The starting design, an 84-residue helical minibinder, covered a surface of strands and loops, rich in exposed tryptophans, on a bacteriophage protein from Salmonella enterica. Every structure here was computed, and every binding outcome was inferred from those models rather than measured.

Target: MHRIDTPTAQKDKFGQGKNGFTNGDPATGRRATDLNSDMWDAVQEEVCTVIEAAGIPLSKGEHTQLHAAIGRLIYEQVKTRLEKNQNGADIPNKPLFLQNVGLVDVLFKGDGRFLAGTFVSDAIDRTSIGARAATGCQFMRAHQAPDAPDQVSFWQIITLSEVVSPTTVVDVLAVSGNNVLFGHGTGTGITSWRQVAMLEGGRLYGGYFCTKYAWRYPGYGWGWHWWDG

Starting design: MIKKLNMSEEEVEEMIAFLEETLADVEAGDPDLPGSPSIQVSLVLQAANKENGGSPEDLIELMAEFTSVEGSDSLKKLIADLKS

Predicted starting complex, target first:
Amino acid sequence: MHRIDTPTAQKDKFGQGKNGFTNGDPATGRRATDLNSDMWDAVQEEVCTVIEAAGIPLSKGEHTQLHAAIGRLIYEQVKTRLEKNQNGADIPNKPLFLQNVGLVDVLFKGDGRFLAGTFVSDAIDRTSIGARAATGCQFMRAHQAPDAPDQVSFWQIITLSEVVSPTTVVDVLAVSGNNVLFGHGTGTGITSWRQVAMLEGGRLYGGYFCTKYAWRYPGYGWGWHWWDG
Amino acid sequence: MIKKLNMSEEEVEEMIAFLEETLADVEAGDPDLPGSPSIQVSLVLQAANKENGGSPEDLIELMAEFTSVEGSDSLKKLIADLKS
């Protein structure tokens, strides 16, 4: 695109070096600005290429095609963007978006791992609590799990595990009413339960952290004993 | 079922006496006992299974049999099985 550059152009009409057109002035003998094919082709092609770039066929009888082309070109650029008013509703693949911004591992409010816990019920597999604890740290509820502290009670359980495998060492806290137990085992099952002494209605035996266990001396019989360290 | 623990006749008699004493203490409301009766049975089965070299699989089966009932019936069931 260029400004009119014929010899009869009005020099500096729009600033230094910015020529324009004149209709002439008979009183001074100034001629009207001559046109050439280069000037008409420059204007024509600047307009037509914009219309055609927008995918609009040229039409001799239509005089708003440049306005339509500008609207289309703007729309084609804008439509590939997220809209402020949608607040992310127009993200086409939300799981991939969460992955790309590093939010895949975030725990959300109402996540079943915090509110509903994993329920282990009527388990046929003796490793049900241990197997689930080996999948990572979680909250769970268990009833009739084969490796539960008992089969009659409903247990609320916190698991501590970093690694998923059958050989993962696991430790759990199990609570049911007044029963609080530490469980130890692997991904194949909890194999050891130790009850924590409760203060309500009782005394601490043997120190700050007393546990009771059943023990037998050969020839002397069974008893309830404190584990005192 | 309890035969899975491989206890001698003397060991069975000792366990019965211990469990009967525990049952009497439960019925008297003794606060010094560990947990509920189902937990008491669980702790005894764990200790006996460990002492006699029992498998984890055997312990799971014993626990399913004797800790699936409420209250002192857990102790009574184990005592009855030991006496049979």

The binder's first two helices lay against target Trp222 and Trp224, with glutamates forming salt bridges to Arg216. The second helix also reached Trp193 and, with the third, covered the loop from Pro146 to Val152. Below, residues numbered up to 84 are the binder's and higher numbers are the target's. Each design was made from, and compared with, the best so far, called the reference.

## Design 1: M63R

Met63, in the third helix, rested against target Pro149. Taken alone, M63R was predicted to loosen binding. The model could not place this variant reliably. A charged side chain may have suited the proline less well with the surrounding residues as they were.

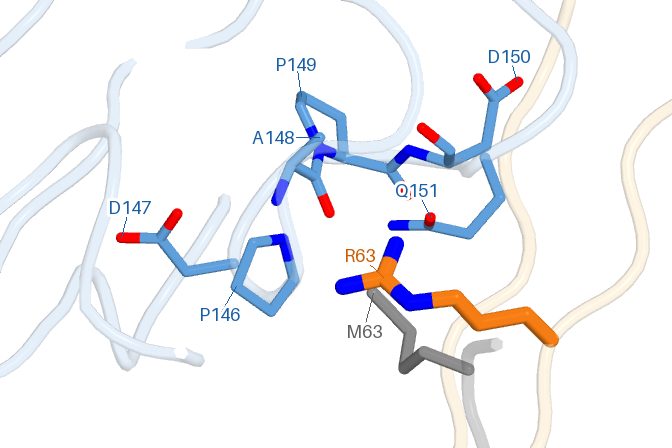
M63R laid onto the earlier pose near target Pro149 and Asp150, with the old side chain gray, the new one orange and target residues blue. Here and below, any dashes link polar atoms that lie close in one sampled model; the text goes by what most predictions agree on, which may be fewer bonds.

## Design 2: S38N

Ser38, in the second helix, lay against target Asp150 and hydrogen-bonded to it. My guess from the prediction was that S38N weakened binding. No dependable pose emerged. Asparagine can also donate a hydrogen bond, but its longer reach may have fitted this close contact poorly.

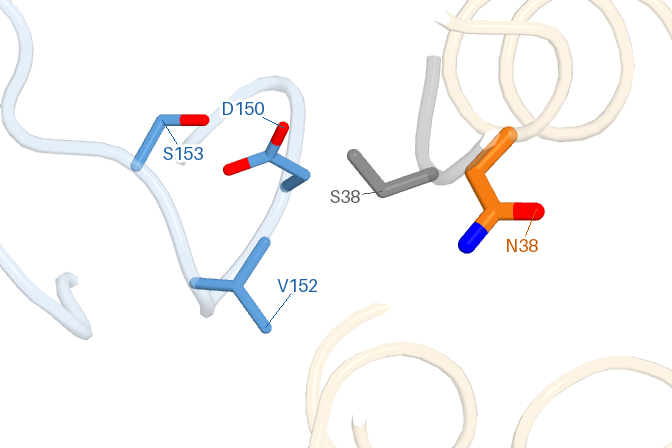
S38N beside target Asp150, Val152 and Ser153.

## Design 3: F18Y, P34T, A48W

Phe18, in the first helix, covered target Trp222, Gly223 and Trp224. Loop residue Pro34 touched Lys212 and Trp224, and Ala48, in the second helix, met Trp222. There was reason to expect weaker binding from these mutations together. The pose was uncertain. Tryptophan at 48 could have crowded Trp222, although its effect was not separated from the others.

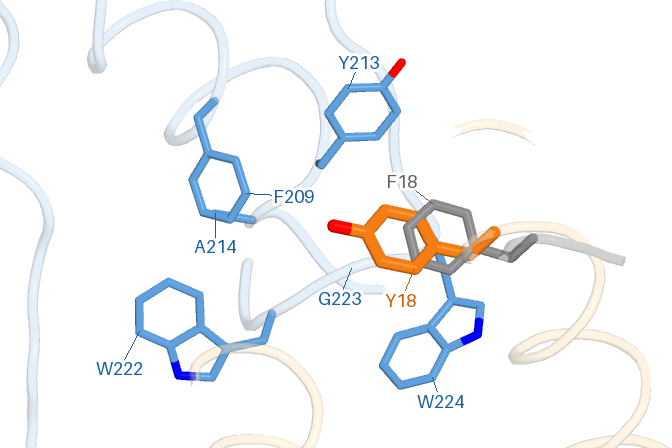
F18Y near target Trp222, Gly223 and Trp224.

## Design 4: Q46M

Gln46, in the second helix, leaned on target Trp193 and hydrogen-bonded to its backbone. Put simply, Q46M was expected to make the binder stick less tightly. The complex could not be modelled with confidence. Methionine has similar length but lacks the amide, so the lost hydrogen bond was a plausible cause.

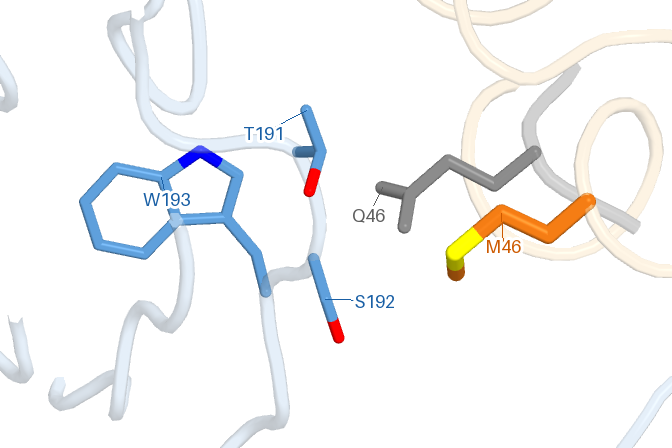
Q46M beside target Thr191, Ser192 and Trp193.

## Design 5: M15Y, T22Y, Q40F

In the first helix, Met15 touched target Trp222 and Thr22 hydrogen-bonded to Trp224, which Gln40 contacted from the second helix. The computed outcome for engagement of the target was a loss. No reliable placement was found. Aromatic rings often pair well with tryptophan, but adding three at once may have overfilled the space.

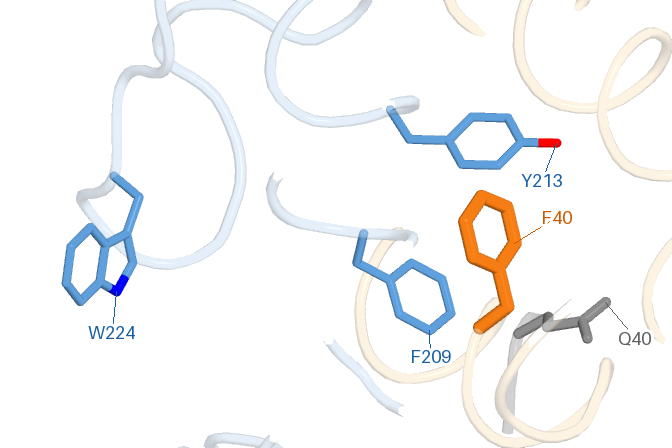
Q40F near target Phe209, Tyr213 and Trp224.

## Design 6: F18L, P31F, T67L

Phe18 spanned target Trp222 to Trp224, while loop residue Pro31 had no lasting contact. Thr67, in the third helix, touched Asp150 and hydrogen-bonded to the backbone at Gln151 and Val152. As modelled, this variant may well have bound less tightly than the reference. Its pose was unresolved. Losing either the Phe18 ring or the Thr67 hydroxyl could have contributed.

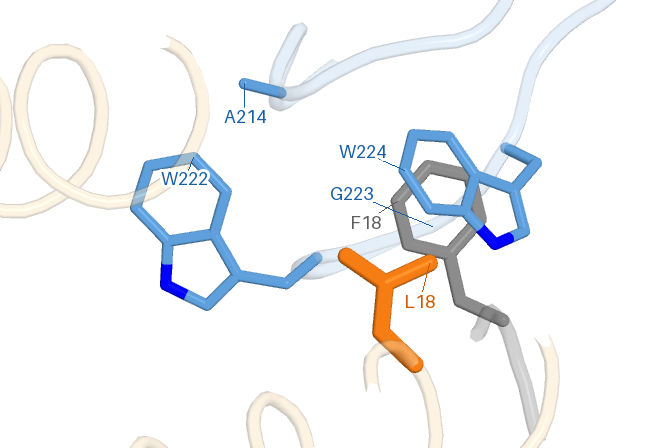
F18L near target Ala214, Trp222 and Trp224.

## Design 7: L43Q

Leu43, in the second helix, sat against target Trp224. My reading of the prediction was that L43Q weakened binding. The binder had no trustworthy position on the target. In this setting, the polar amide may have given up hydrophobic contact without gaining a partner.

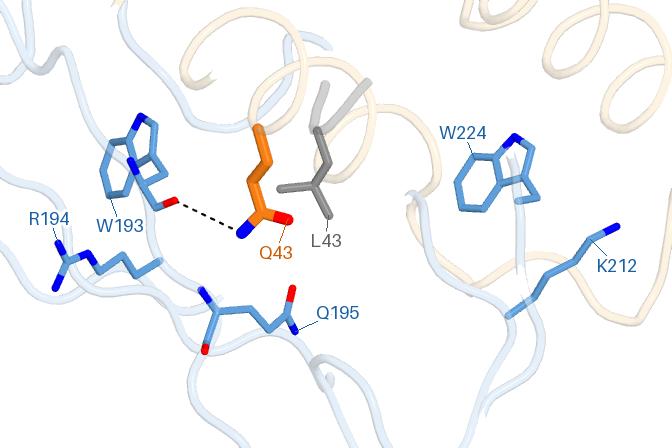
L43Q among target Trp193, Gln195 and Trp224.

## Design 8: G35K, E57D, A64N

Loop residue Gly35 grazed target Asn179 and Gln195. In the third helix, Glu57 made no regular contact and Ala64 brushed Gln151. The calculation gave reason to expect weaker binding. The pose remained in doubt, and such light original contacts did not explain the loss.

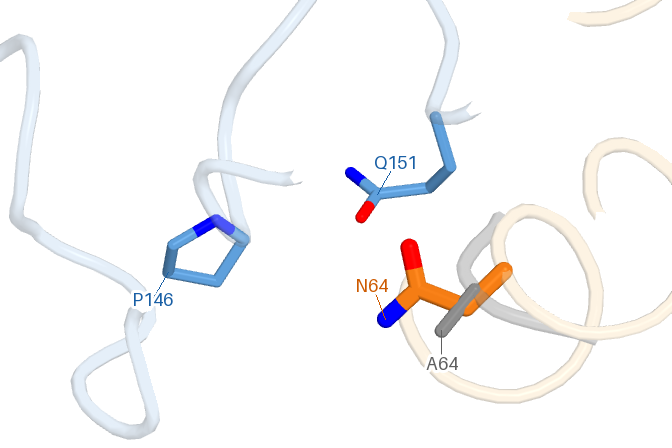
A64N laid onto the earlier pose near target Pro146 and Gln151.

## Design 9: M15E

Met15 lay against target Trp222. In short, M15E was predicted to loosen the binder's hold. No convincing pose resulted. A carboxylate is costly to shield from water and was probably a poor substitute for a nonpolar chain on the tryptophan ring.

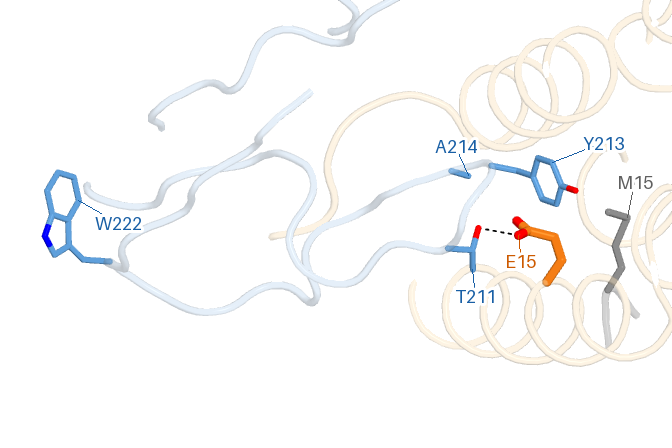
M15E near target Tyr213, Ala214 and Trp222.

## Design 10: F18H, P34F, E57G

Phe18 and Pro34 both touched target Trp224, along with Trp222 and Lys212 respectively, and Glu57 had no persistent partner. The predicted outcome for engagement was essentially no change. With the pose again uncertain, this was thin evidence that the mutations were tolerated. The starting design remained the reference.

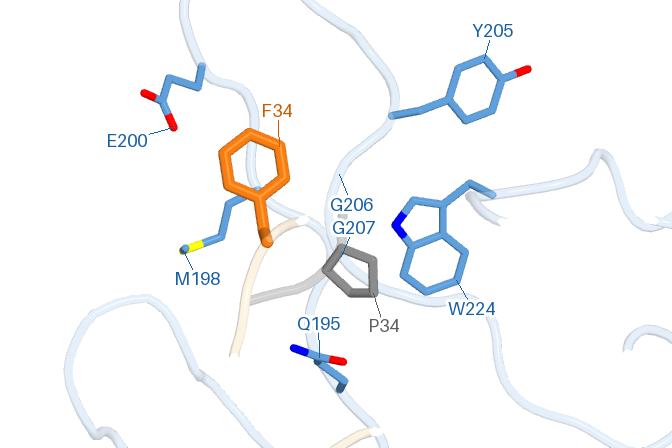
P34F near target Gln195, Met198 and Tyr205.

## Design 11: P34Q, L43Q, M63R

Pro34 contacted target Lys212 and Trp224, Leu43 contacted Trp224, and Met63 contacted Pro149. As modelled, the combined variant may well have bound more tightly, and it became the reference.

Gln34 lay against Gln195 and Met198 and hydrogen-bonded to the backbone of Val196 and Met198. Gln43 hydrogen-bonded to the backbone of Trp193, while Arg63 touched both Pro149 and Trp193. Long polar side chains seemed to suit this region, where backbone groups were available as partners. L43Q and M63R had each fared worse alone, so their effects apparently depended on context. P34Q was never tested alone, and the gain belonged to the set.

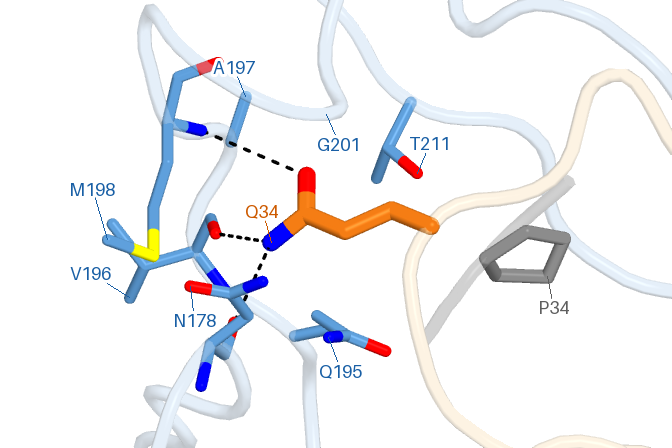
P34Q beside target Gln195, Val196 and Met198.

## Design 12: Q40M

Gln40 rested on target Trp224. My guess from the model was that Q40M strengthened binding, and it was carried into the reference.

Met40 kept the same partner, probably offering the ring a better nonpolar surface than the amide had. Its flexibility may also have mattered, although the phenylalanine in design 5 came with other mutations. Meanwhile Gln34 lost its contact with Gln195 and its bonds to Val196 and Met198, suggesting that these were dispensable.

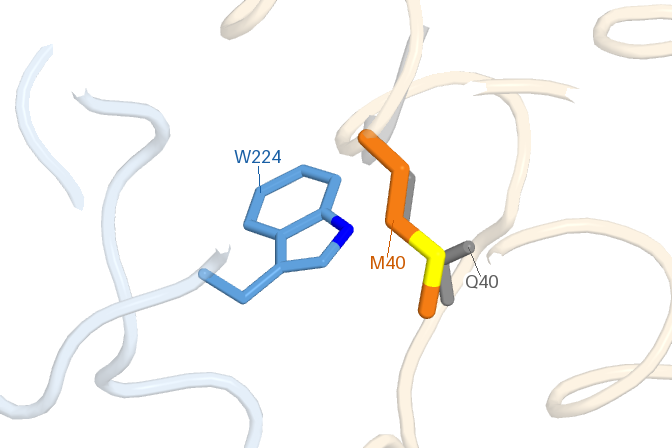
Q40M against target Trp224.

## Design 13: M15I, Q34Y, P56H

Met15 touched target Trp222, Gln34 now shared a backbone hydrogen bond with Cys210, and Pro56, in the third helix, met Thr191. There was reason to expect weaker binding from this set.

The pose shifted. Tyr34 lay along Leu204, Tyr205 and Gly206, His56 stayed on Thr191, and Ser36 and Ile39 gained contact with Asn179. However, Ile15 had no stable partner, Phe18 left Trp222 and Gly223, and Gln46 left Ser192. The first helix's poorer coverage of Trp222 probably outweighed the gains.

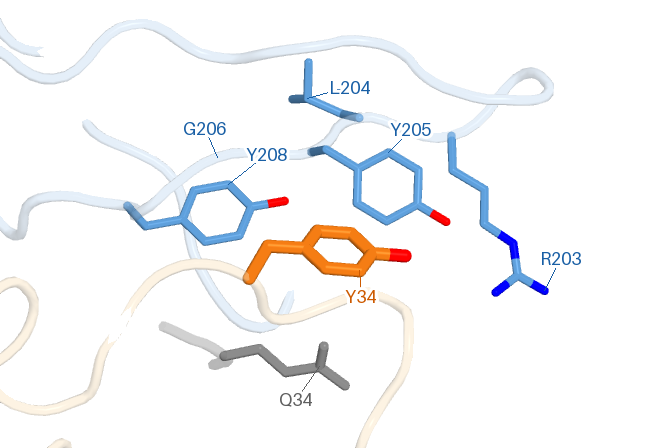
Q34Y beside target Leu204, Tyr205 and Gly206.

## Design 14: E14I, M15K, Q34D

Glu14, in the first helix, formed a salt bridge with target Arg216, Met15 met Trp222, and Gln34 bonded to the Cys210 backbone. Put simply, the variant was predicted to stick less tightly.

In a shifted pose, Ile14 only brushed Lys212, Asp34 grazed Asn178, and Lys15 found no steady partner. Phe18 lost Trp222, Gly223 and Trp224. Losing both the salt bridge and the nonpolar packing likely loosened the first helix, though no single mutation could be blamed.

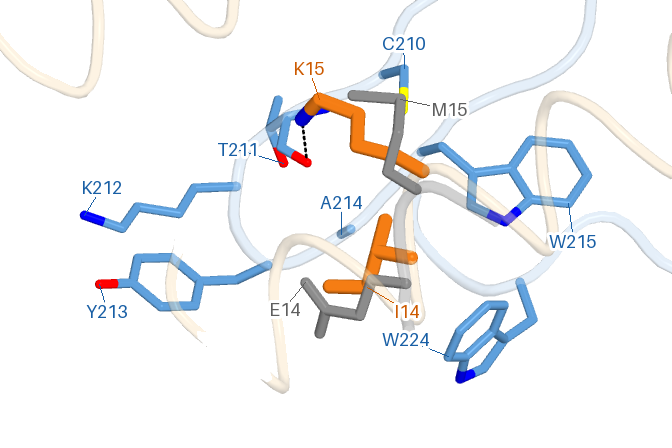
E14I and M15K near target Lys212, Tyr213 and Ala214, with the old binder laid onto the new pose.

## Design 15: D25A, S42T, A48V

Asp25, in the first helix, had no consistent target contact. In the second helix, Ser42 hydrogen-bonded to the backbone of target Pro149 and Ala48 touched Trp222. The computed outcome for engagement was an improvement, and all three mutations entered the reference.

Thr42 kept the hydrogen bond and also reached Trp193, Val48 stayed on Trp222, and Ala25 remained without a partner. In the binder's loop, Pro31 gained Arg203, Leu33 gained Tyr208, and the Asp32 backbone bonded to Trp226. Gln43 lost its bond to Trp193, and Arg63 its packing on Pro149 and Trp193. Slightly larger side chains at 42 and 48 may have filled gaps, but neither was tested separately.

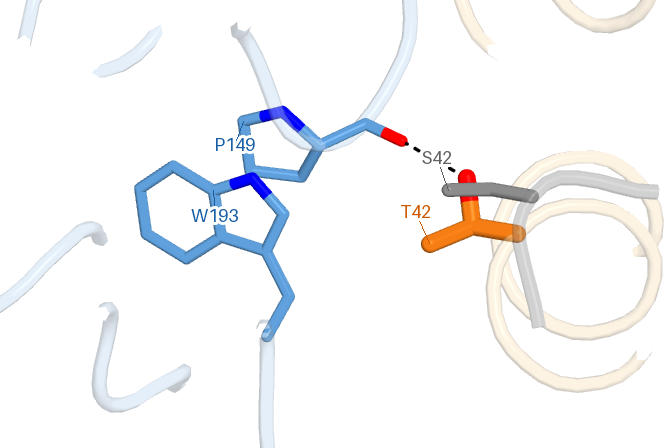
S42T beside target Pro149 and Trp193.

## Design 16: Q34R, E51W, L59F

Gln34 now lay on target Arg203 and Tyr205, with a backbone hydrogen bond to Gly206. Glu51, in the second helix, touched Lys212 and Trp222, and Leu59, in the third, touched Thr191. As modelled, this variant may well have bound far less tightly than the reference.

Arg34 stayed on Tyr205 and formed a salt bridge with Glu200, Phe59 kept Thr191, and Trp51 merely grazed Trp222. Pro56 gained Thr191 and Arg63 bonded to the Ala148 backbone. But Pro31 left Arg203, and the backbone bonds from Asp32 to Trp226 and from Ser36 to Tyr205 disappeared. The new contacts apparently could not offset a loosened loop and poorer packing at 51.

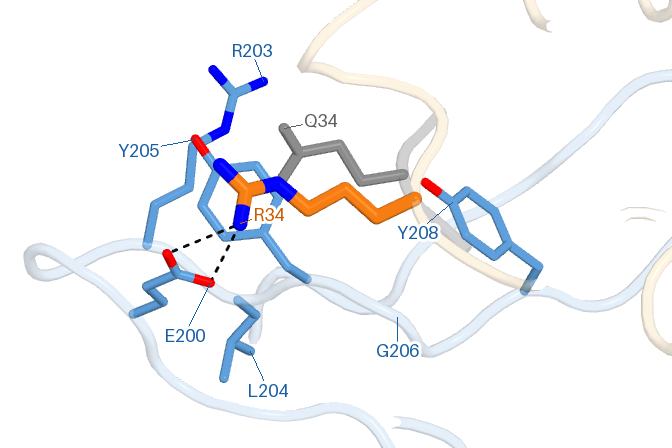
Q34R near target Glu200, Arg203 and Tyr205.

## The best design

Design 15 was the best overall, carrying D25A, P34Q, Q40M, S42T, L43Q, A48V and M63R. Its predicted binding was far better than the start's, with a confidently modelled interface.

Final sequence: MIKKLNMSEEEVEEMIAFLEETLAAVEAGDPDLQGSPSIMVTQVLQAVNKENGGSPEDLIELRAEFTSVEGSDSLKKLIADLKS

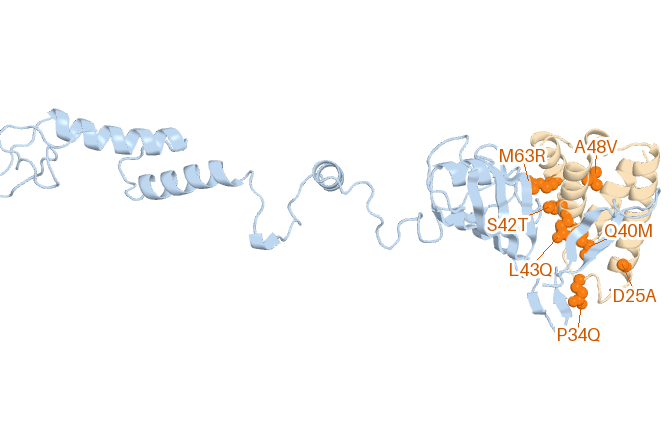
The final complex, with the target pale blue, the binder pale orange and the side chains changed from the start as orange spheres.

The predictions favored nonpolar cover for target Trp222, Trp224, Cys210 and Tyr208, supplied by binder Met15, Phe18, Leu33, Met40, Val44, Ala47 and Val48. Met40 was the only gain isolated by a single mutation. Ile39 filled a second patch around Pro149, Trp155 and Leu181.

Around these, the models favored well-placed polar groups: small hydroxyl side chains at 22 for Trp224, 38 for Asp150, 42 for the Pro149 backbone and 67 for the Gln151 backbone. Gln46 and Arg63 supplied longer reach to the backbone at Trp193 and at Asp147 and Ile190, respectively, and Glu11 paired with Lys212. The binder's loop from 31 to 36 lay against Arg203, Tyr205, Gly206 and Trp226, held partly by backbone hydrogen bonds.

The predictions argued against a charge at 15, lengthening Ser38 or removing the Gln46 amide. Less certainly, because the mutations came in groups, they disfavored adding bulky aromatics beside Trp222 and Trp224, and changes that pulled Phe18 or the binder's loop off the target.